Target, an outer membrane lipoprotein from Nitrospirota (possibly one domain of it): MEMKKSTWRKGVILSILALLLTSPLMAEENPYDKAVRAYMKKDFRTAVKYLKEYVAQKPDAQAYYLLGYALYKQKRHAESAKYFEEAYILDPNISPVITK

Starting nanobody: EVQLVESGGGQVETGGSLRLSCQASGSLSSFESVAWFRQRPGKEREFVATIMLSTGFITYGSSVKGRFTISRDNAKSTVYLQMNSLKPEDTAVYYCYADKGTDESWGQGTQVTVSS

Backbone model:
Amino acid sequence: MEMKKSTWRKGVILSILALLLTSPLMAEENPYDKAVRAYMKKDFRTAVKYLKEYVAQKPDAQAYYLLGYALYKQKRHAESAKYFEEAYILDPNISPVITK
Amino acid sequence: EVQLVESGGGQVETGGSLRLSCQASGSLSSFESVAWFRQRPGKEREFVATIMLSTGFITYGSSVKGRFTISRDNAKSTVYLQMNSLKPEDTAVYYCYADKGTDESWGQGTQVTVSS
């Protein structure tokens, strides 16, 4: 036997452990869906957090618009205006009208 | 207090369509938003679609985008959910939700069942 049992088994164990450590990540809810749920509960701070996470992955006009609204609800008007502008750049047909 | 009455639920085959209606007891112009939520068997209530009524802004949950369409008819004080390309996983109780800024209202729900 040209190989020691312990050396061969240690290599197999390390390979098995590497496979187990690379197990699929648990499924996570889409940040957009989390943000909308938070927004509907009037948790605008949480909505802004998840919307920023979502748009960091890919620009999205509807996500930028909702982000602008969530910031408006927090009275963060300068930030709100910047995100409404981003939404309008991506979709010029999106309405920027703010409700009273 | 605003009353919300859902209708249009029922049983439909996979790939079929249904239109849900949510009729409000007052003018839609008094709301900030109207939304649809659903509760699938054994799951928590989840967002489906919303319309912000003063602006017309619309957005959808990721699982229904491209298949469902929210719309309104101000004259009938009604918000609709057109559901196309239905799948068995769309089987749920669908709830209408209205936000007036200071308070909120929920409908009693309407059952949608999508068979294979």
């Amino acid at each position: 036997m040209e190989m020691k049992k312990s050396t061969w088994r240690k290599g197999v164990i390390l390979s098995i452990l590497a496979l187990l450590l690379t197990s699929p990540l648990m499924a996570e809810e889409n940040p957009y869906d989390k943000a909308v749920r938070a927004y509907m509960k009037k948790d605008f701070r949480t909505a802004v957090k998840y919307l920023k996470e979502y748009v960091a992955q890919k620009p999205d006009a509807q996500a930028y618009y909702l982000l602008g609204y969530a910031l408006y609800k927090q009275k963060r008007h300068a930030e709100s205006a910047k995100y409404f502008e981003e939404a309008y750049i991506l979709d010029p047909n999106i309405s920027p009208v703010i409700t009273k | 207090e605003v009353q919300l009455v859902e209708s249009g639920g029922g049983q439909v085959e996979t790939g079929g369509s249904l239109r849900l209606s949510c009729q409000a007891s007052g003018s839609l112009s008094s709301f900030e938003s109207v939304a649809w939520f659903r509760q699938r068997p054994g799951k928590e209530r989840e967002f489906v679609a919303t319309i912000m009524l003063s602006t017309g802004f619309i957005t959808y949950g990721s699982s229904v985008k491209g298949r469902f369409t929210i719309s309104r008819d101000n004259a009938k004080s009604t918000v609709y959910l057109q559901m196309n390309s239905l799948k068995p996983e769309d089987t749920a109780v669908y709830y209408c939700y209205a936000d007036k800024g200071t308070d909120e209202s929920w409908g009693q729900g309407t059952q949608v069942t999508v068979s294979s």

The site is a mostly helical target surface combining tyrosines, hydrophobic side chains and charges. Every structure and binding effect here is computed, not measured. Numbering runs sequentially along each chain, without an antibody scheme. Mutations are always in the binder, made on the current lead. At first that is the starting nanobody, which has no reliably modelled pose.

## Round 1: position 53

Suppose we change L to V at position 53, in CDR2. Would predicted binding be upgraded? No, it is more of a wash. The shorter hydrophobic side chain finds no lasting target contact, and the lead stands.

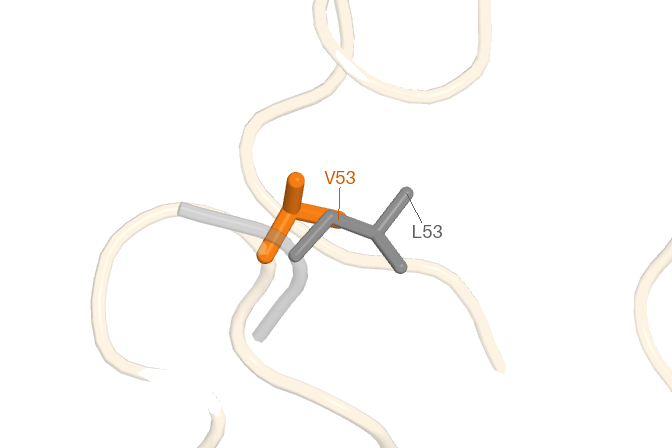
L to V at position 53, old binder laid onto the new pose, with the old side chain gray, the new orange, and no target residue (otherwise blue) near enough to draw. Each close-up shows one of several predicted models, with close polar atoms joined by dashes; some don't hold up in repeat predictions, and the text doesn't count them.

## Round 2: position 54

Does S to G at position 54 raise, lower or preserve predicted binding? It roughly preserves it. Removing this CDR2 side chain leaves the pose unsettled, and we keep S54.

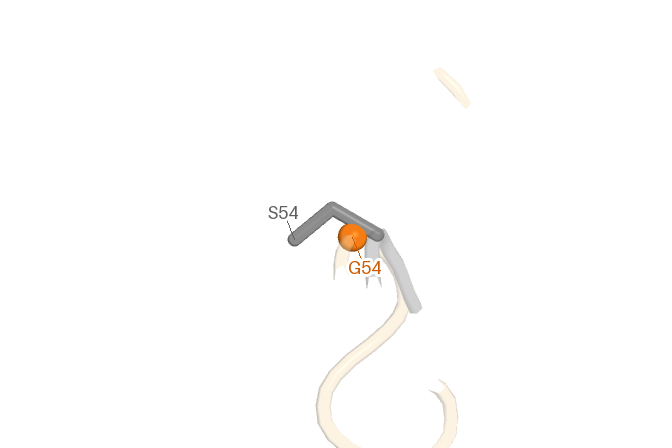
S to G at position 54, old binder laid onto the new pose, with no target residue nearby.

## Round 3: positions 54 and 57

With S to G at position 54 plus F to Y at position 57, which way does predicted binding move? Downward. Neither design docks convincingly, but the glycine alone is neutral, so suspicion falls on the tyrosine's added hydroxyl.

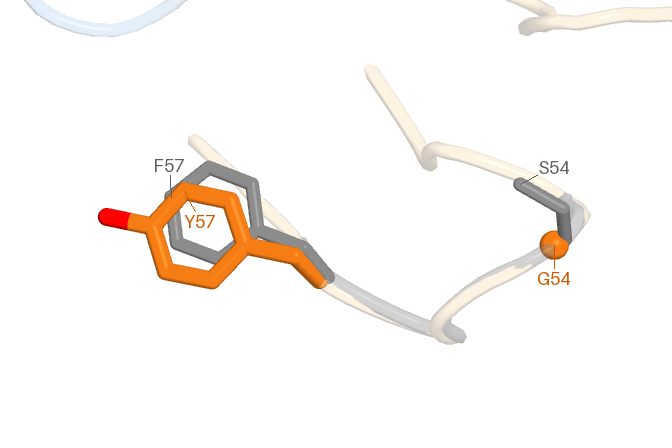
Both mutations, old binder laid onto the new pose, with no target residue nearby.

## Round 4: position 57

Is the target predicted to be bound less tightly after F to L at position 57? Yes, less tightly. CDR2 may prefer a flat aromatic ring here, though we have no trustworthy contacts to check.

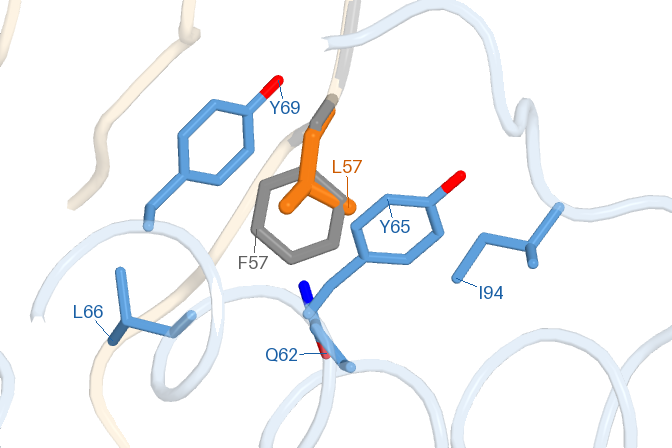
F to L at position 57, old binder laid onto the new pose, beside target Q62, Y65, L66 and Y69.

## Round 5: position 33

Is S to I at position 33 a predicted improvement over the current lead? No, a step backward. CDR1 gains hydrophobic bulk, but the pose stays uncertain and offers no explanation.

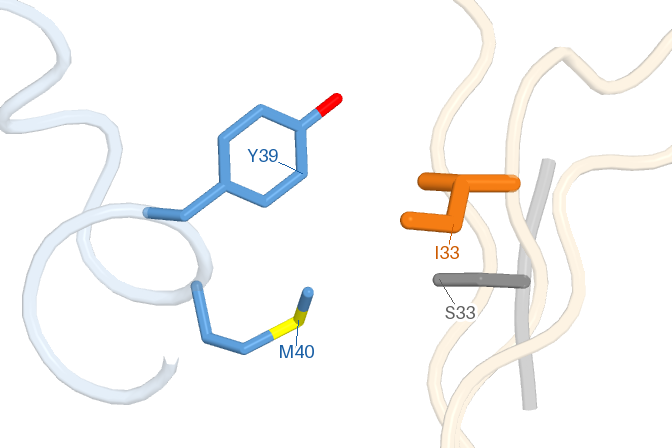
S to I at position 33, beside target Y39 and M40.

## Round 6: positions 54 and 97

Suppose we pair S to R at position 54 with Y to S at position 97. A predicted upgrade? No, a downgrade. CDR2 gains a charge and CDR3 loses a ring; without a credible pose, either could be responsible.

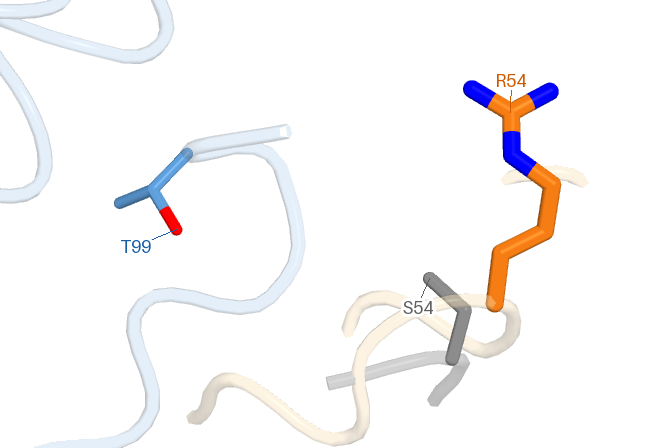
S to R at position 54, beside target T99.

## Round 7: positions 33 and 57

What do S to R at position 33 and F to S at position 57 do to predicted binding? They lower it, again without a settled pose. Every replacement of F57 has now accompanied a decline, although this one is not isolated. The starting design still leads.

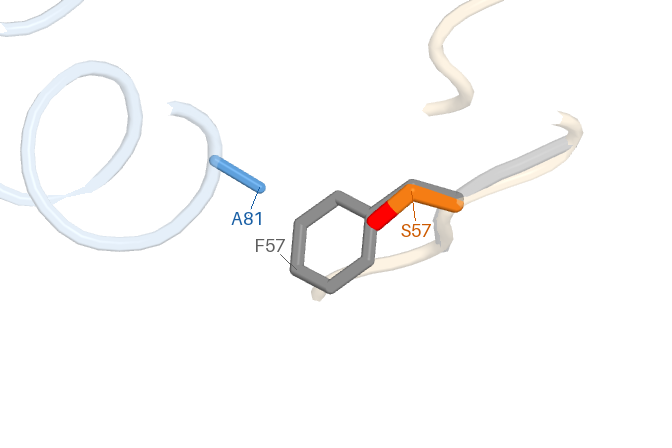
F to S at position 57, old binder laid onto the new pose, beside target A81.

## Round 8: position 58

Which way does I to T at position 58 send predicted binding? Sharply upward, giving a new lead. A definite pose emerges, with the backbone of T58 hydrogen-bonding to target Q62. Isoleucine has the same backbone, so that bond alone cannot explain the gain. Perhaps the smaller, polar side chain helps CDR2 settle.

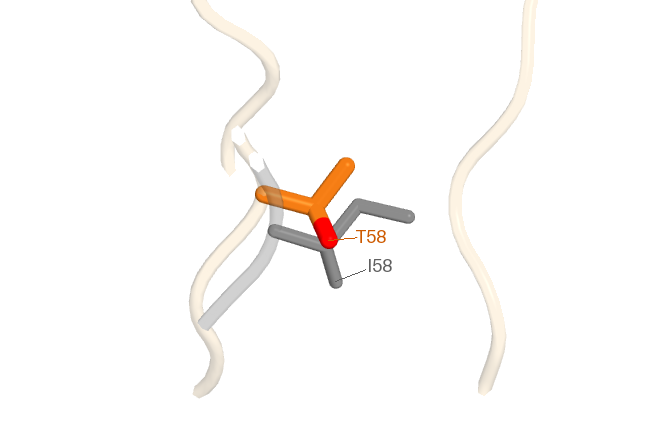
I to T at position 58, with no target residue near enough to draw.

## Round 9: positions 32 and 59

Will modelled binding weaken after E to Y at position 32 and T to F at position 59? Yes, greatly. In the lead, binder E32 forms a salt bridge with target K73, and T59 hydrogen-bonds to target Y32. The new rings remove the required charge and hydroxyl, and the pose dissolves. Either loss could matter.

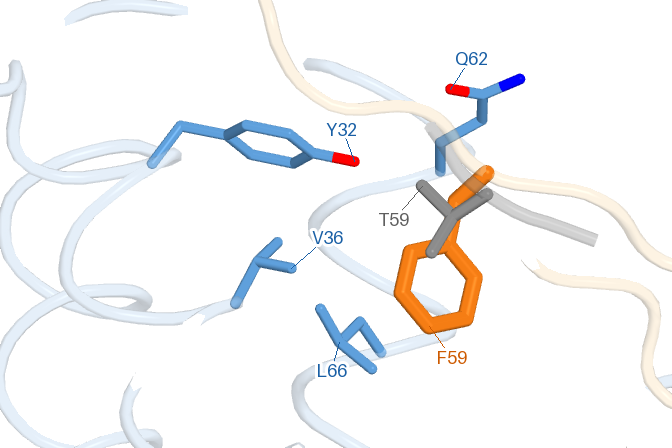
T to F at position 59, beside target Y32, V36, Q62 and L66.

## Round 10: positions 32 and 52

Are E to D at position 32 and M to F at position 52 a predicted improvement? No, a long step backward, with no dependable pose. Aspartate keeps the charge but may fall short of target K73. Alternatively, rigid phenylalanine may not fit where flexible M52 rests against target Y39 and Y69.

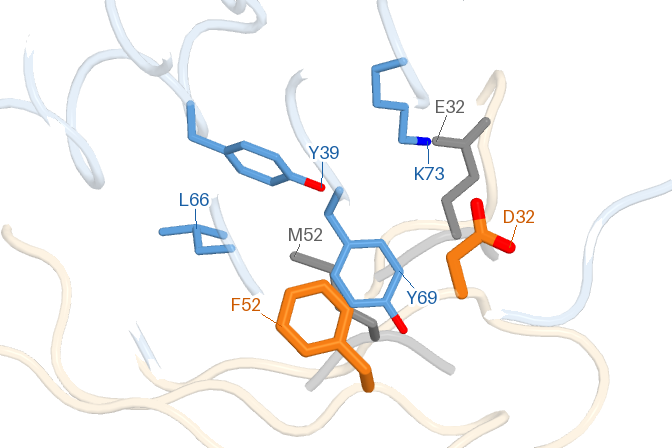
Both mutations, beside target Y39, L66, Y69 and K73.

## Round 11: positions 55 and 56

Suppose we try T to V at position 55 with G to L at position 56. Is that a predicted upgrade? No, a downgrade. Valine trades threonine's hydrogen bond to target Y69 for packing. L56 reaches target P96, where glycine had no stable contact, and binder M52 picks up target L66. The added packing apparently fails to repay the lost hydroxyl or glycine's flexibility.

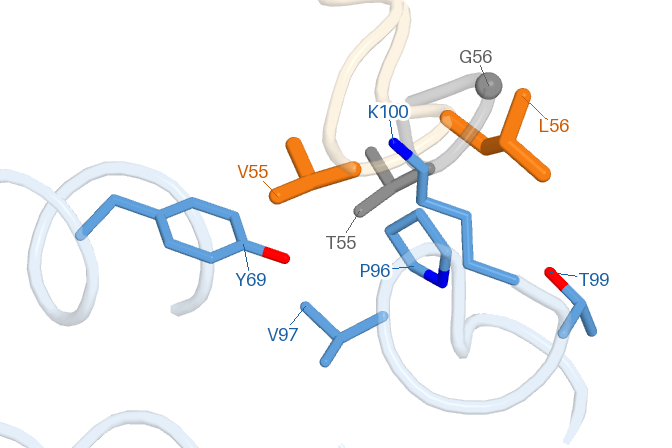
Both mutations, old binder laid onto the new pose, beside target Y69, P96 and V97.

## Round 12: positions 33 and 50

Do S to L at position 33 and T to Y at position 50 raise, lower or preserve predicted binding? They lower it steeply. Both original residues only graze target M40, and their larger replacements leave no reliable pose. Their shapes may crowd this patch.

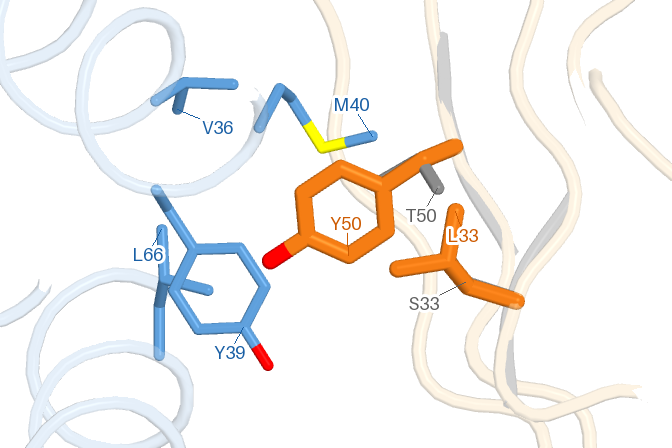
Both mutations, laid onto the lead's pose, beside target V36, Y39, M40 and L66.

## Round 13: positions 50 and 54

Where does predicted binding go with T to G at position 50 and S to A at position 54? Far downward, and the pose is lost. T50 only brushes target M40, and S54 target Y69, so the contacts explain little. Glycine might loosen the strand supporting CDR2.

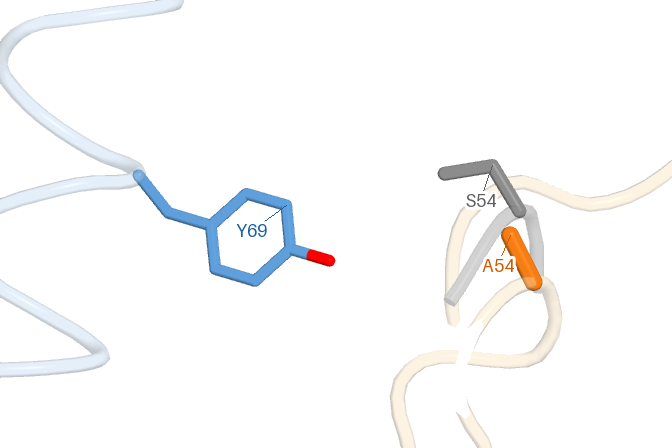
S to A at position 54, beside target Y69.

## Round 14: positions 99 and 101

Is the target expected to be held less tightly after D to E at position 99 and G to P at position 101? Yes, much less. In the lead's CDR3, D99 forms a salt bridge with target K42, which G101 skims. The variant has no convincing pose: the longer acid could misplace the charge, or proline could distort the loop.

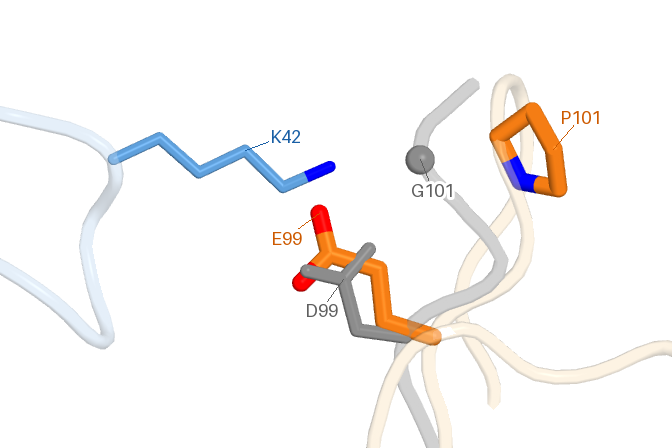
Both mutations, laid onto the lead's pose, beside target K42.

## Round 15: positions 52 and 103

Do M to L at position 52 and D to H at position 103 improve on the lead in prediction? Yes, an improvement, and both carry forward. L52 keeps methionine's packing against target Y69 but not Y39, while neither residue at 103, in CDR3, holds a target contact. Binder T55 loses its hydrogen bond to target Y69, and F57 its packing there, so the contacts do not explain the gain.

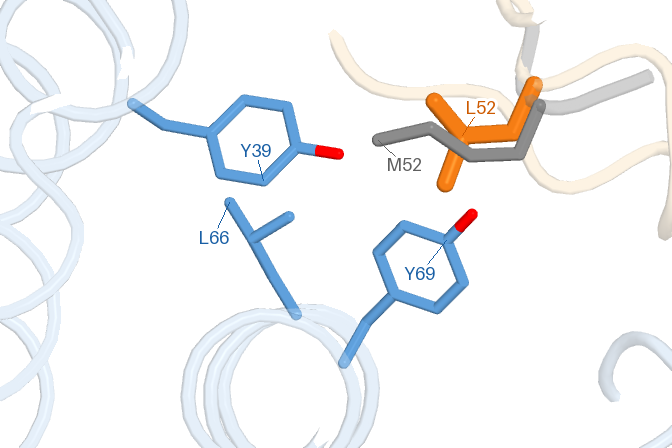
M to L at position 52, beside target Y39, L66 and Y69.

## Round 16: positions 55 and 58

Suppose we combine T to R at position 55 with T to V at position 58. Would predicted binding be upgraded? No, severely downgraded. T55 now nestles against target I98, where a long, charged arginine may fit poorly. Valine makes position 58 hydrophobic again, and the pose disappears, along with the backbone bond to target Q62. We cannot separate the two effects.

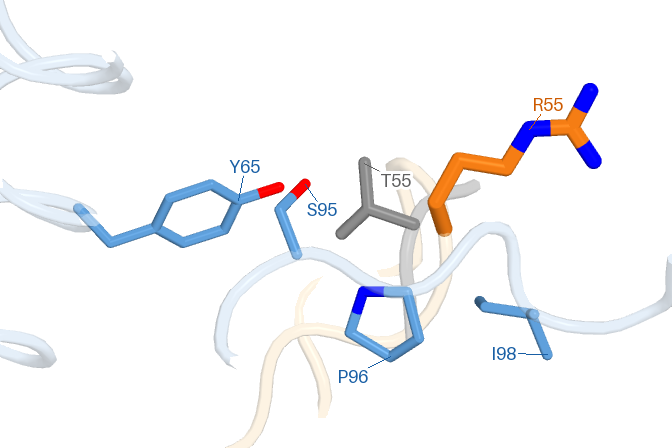
T to R at position 55, beside target Y65, S95, P96 and I98.

## Round 17: positions 33 and 50

What do S to T at position 33 and T to M at position 50 do to predicted binding? They raise it greatly, and this becomes the lead. T50 lay against target M40, whereas M50 reaches target Y39 and L66. T33 lightly touches target M40, which serine did not reliably reach, and binder E32 gains a hydrogen bond to target Y69. A flexible hydrophobic chain plausibly fills space that tyrosine and glycine could not suit, though the mutations share the credit.

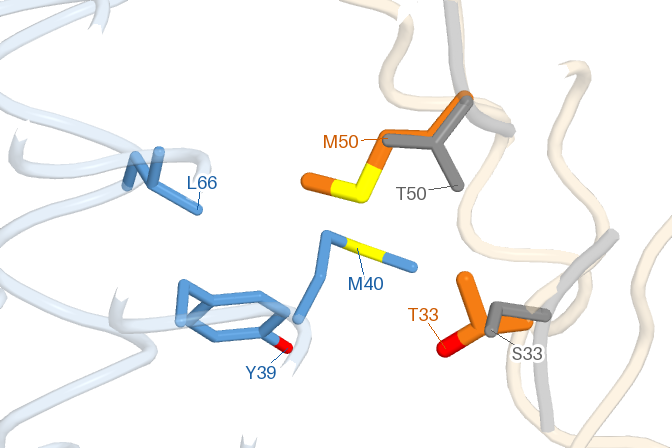
Both mutations, beside target Y39, M40 and L66.

## Round 18: position 99

Which way does D to A at position 99 move predicted binding? Far downward, so D99 stays. Alanine cannot form the salt bridge and scarcely meets target K42. Binder G101 gains a backbone hydrogen bond to that lysine and M50 adds packing on target M40, yet neither compensates. This single mutation strongly suggests that the charge pair matters.

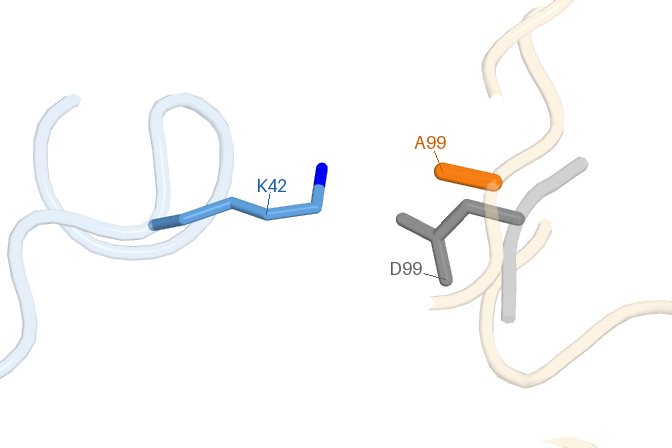
D to A at position 99, beside target K42.

## What the target wants

The best design comes from round 17: EVQLVESGGGQVETGGSLRLSCQASGSLSSFETVAWFRQRPGKEREFVAMILLSTGFTTYGSSVKGRFTISRDNAKSTVYLQMNSLKPEDTAVYYCYADKGTHESWGQGTQVTVSS

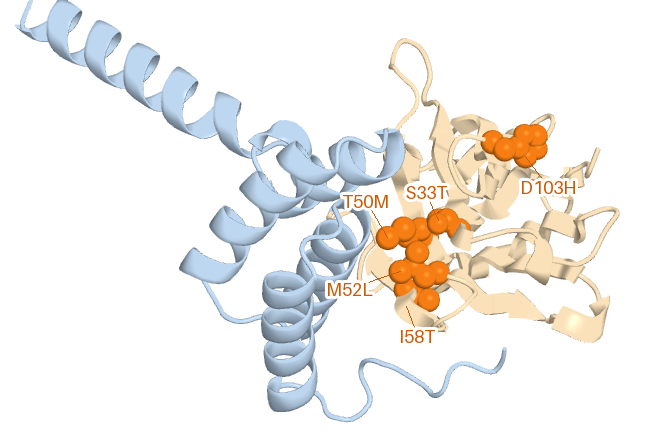
The final complex, target pale blue and binder pale orange, with side chains that differ from the start as orange spheres.

Carrying T33, M50, L52, T58 and H103, it has a confidently modelled interface and far better predicted binding than the start.

The predictions favor a hydrophobic center. Binder M50 covers target Y39 and L66, L52 meets target Y69, and F57 lies against target Q62, Y65 and L66. Framework F37 and F47 join Y97 around target M40, with F47 also reaching target V36.

Around that center, they favor acids facing lysines: binder D99 with target K42 and, less directly tested, binder E32 with target K73. Small polar residues supply hydrogen bonds: binder T55 to target Y65, the T58 backbone to target Q62, T59 to target Y32, and framework S62 to target D33.

The clearest warnings are against removing the acid at binder position 99, replacing F57, or returning to isoleucine at 58. Large side chains at 33 also fare poorly. Paired mutations add tentative cautions against rings at 50, 52 and 59, glycine at 50, and changing the length of either acid.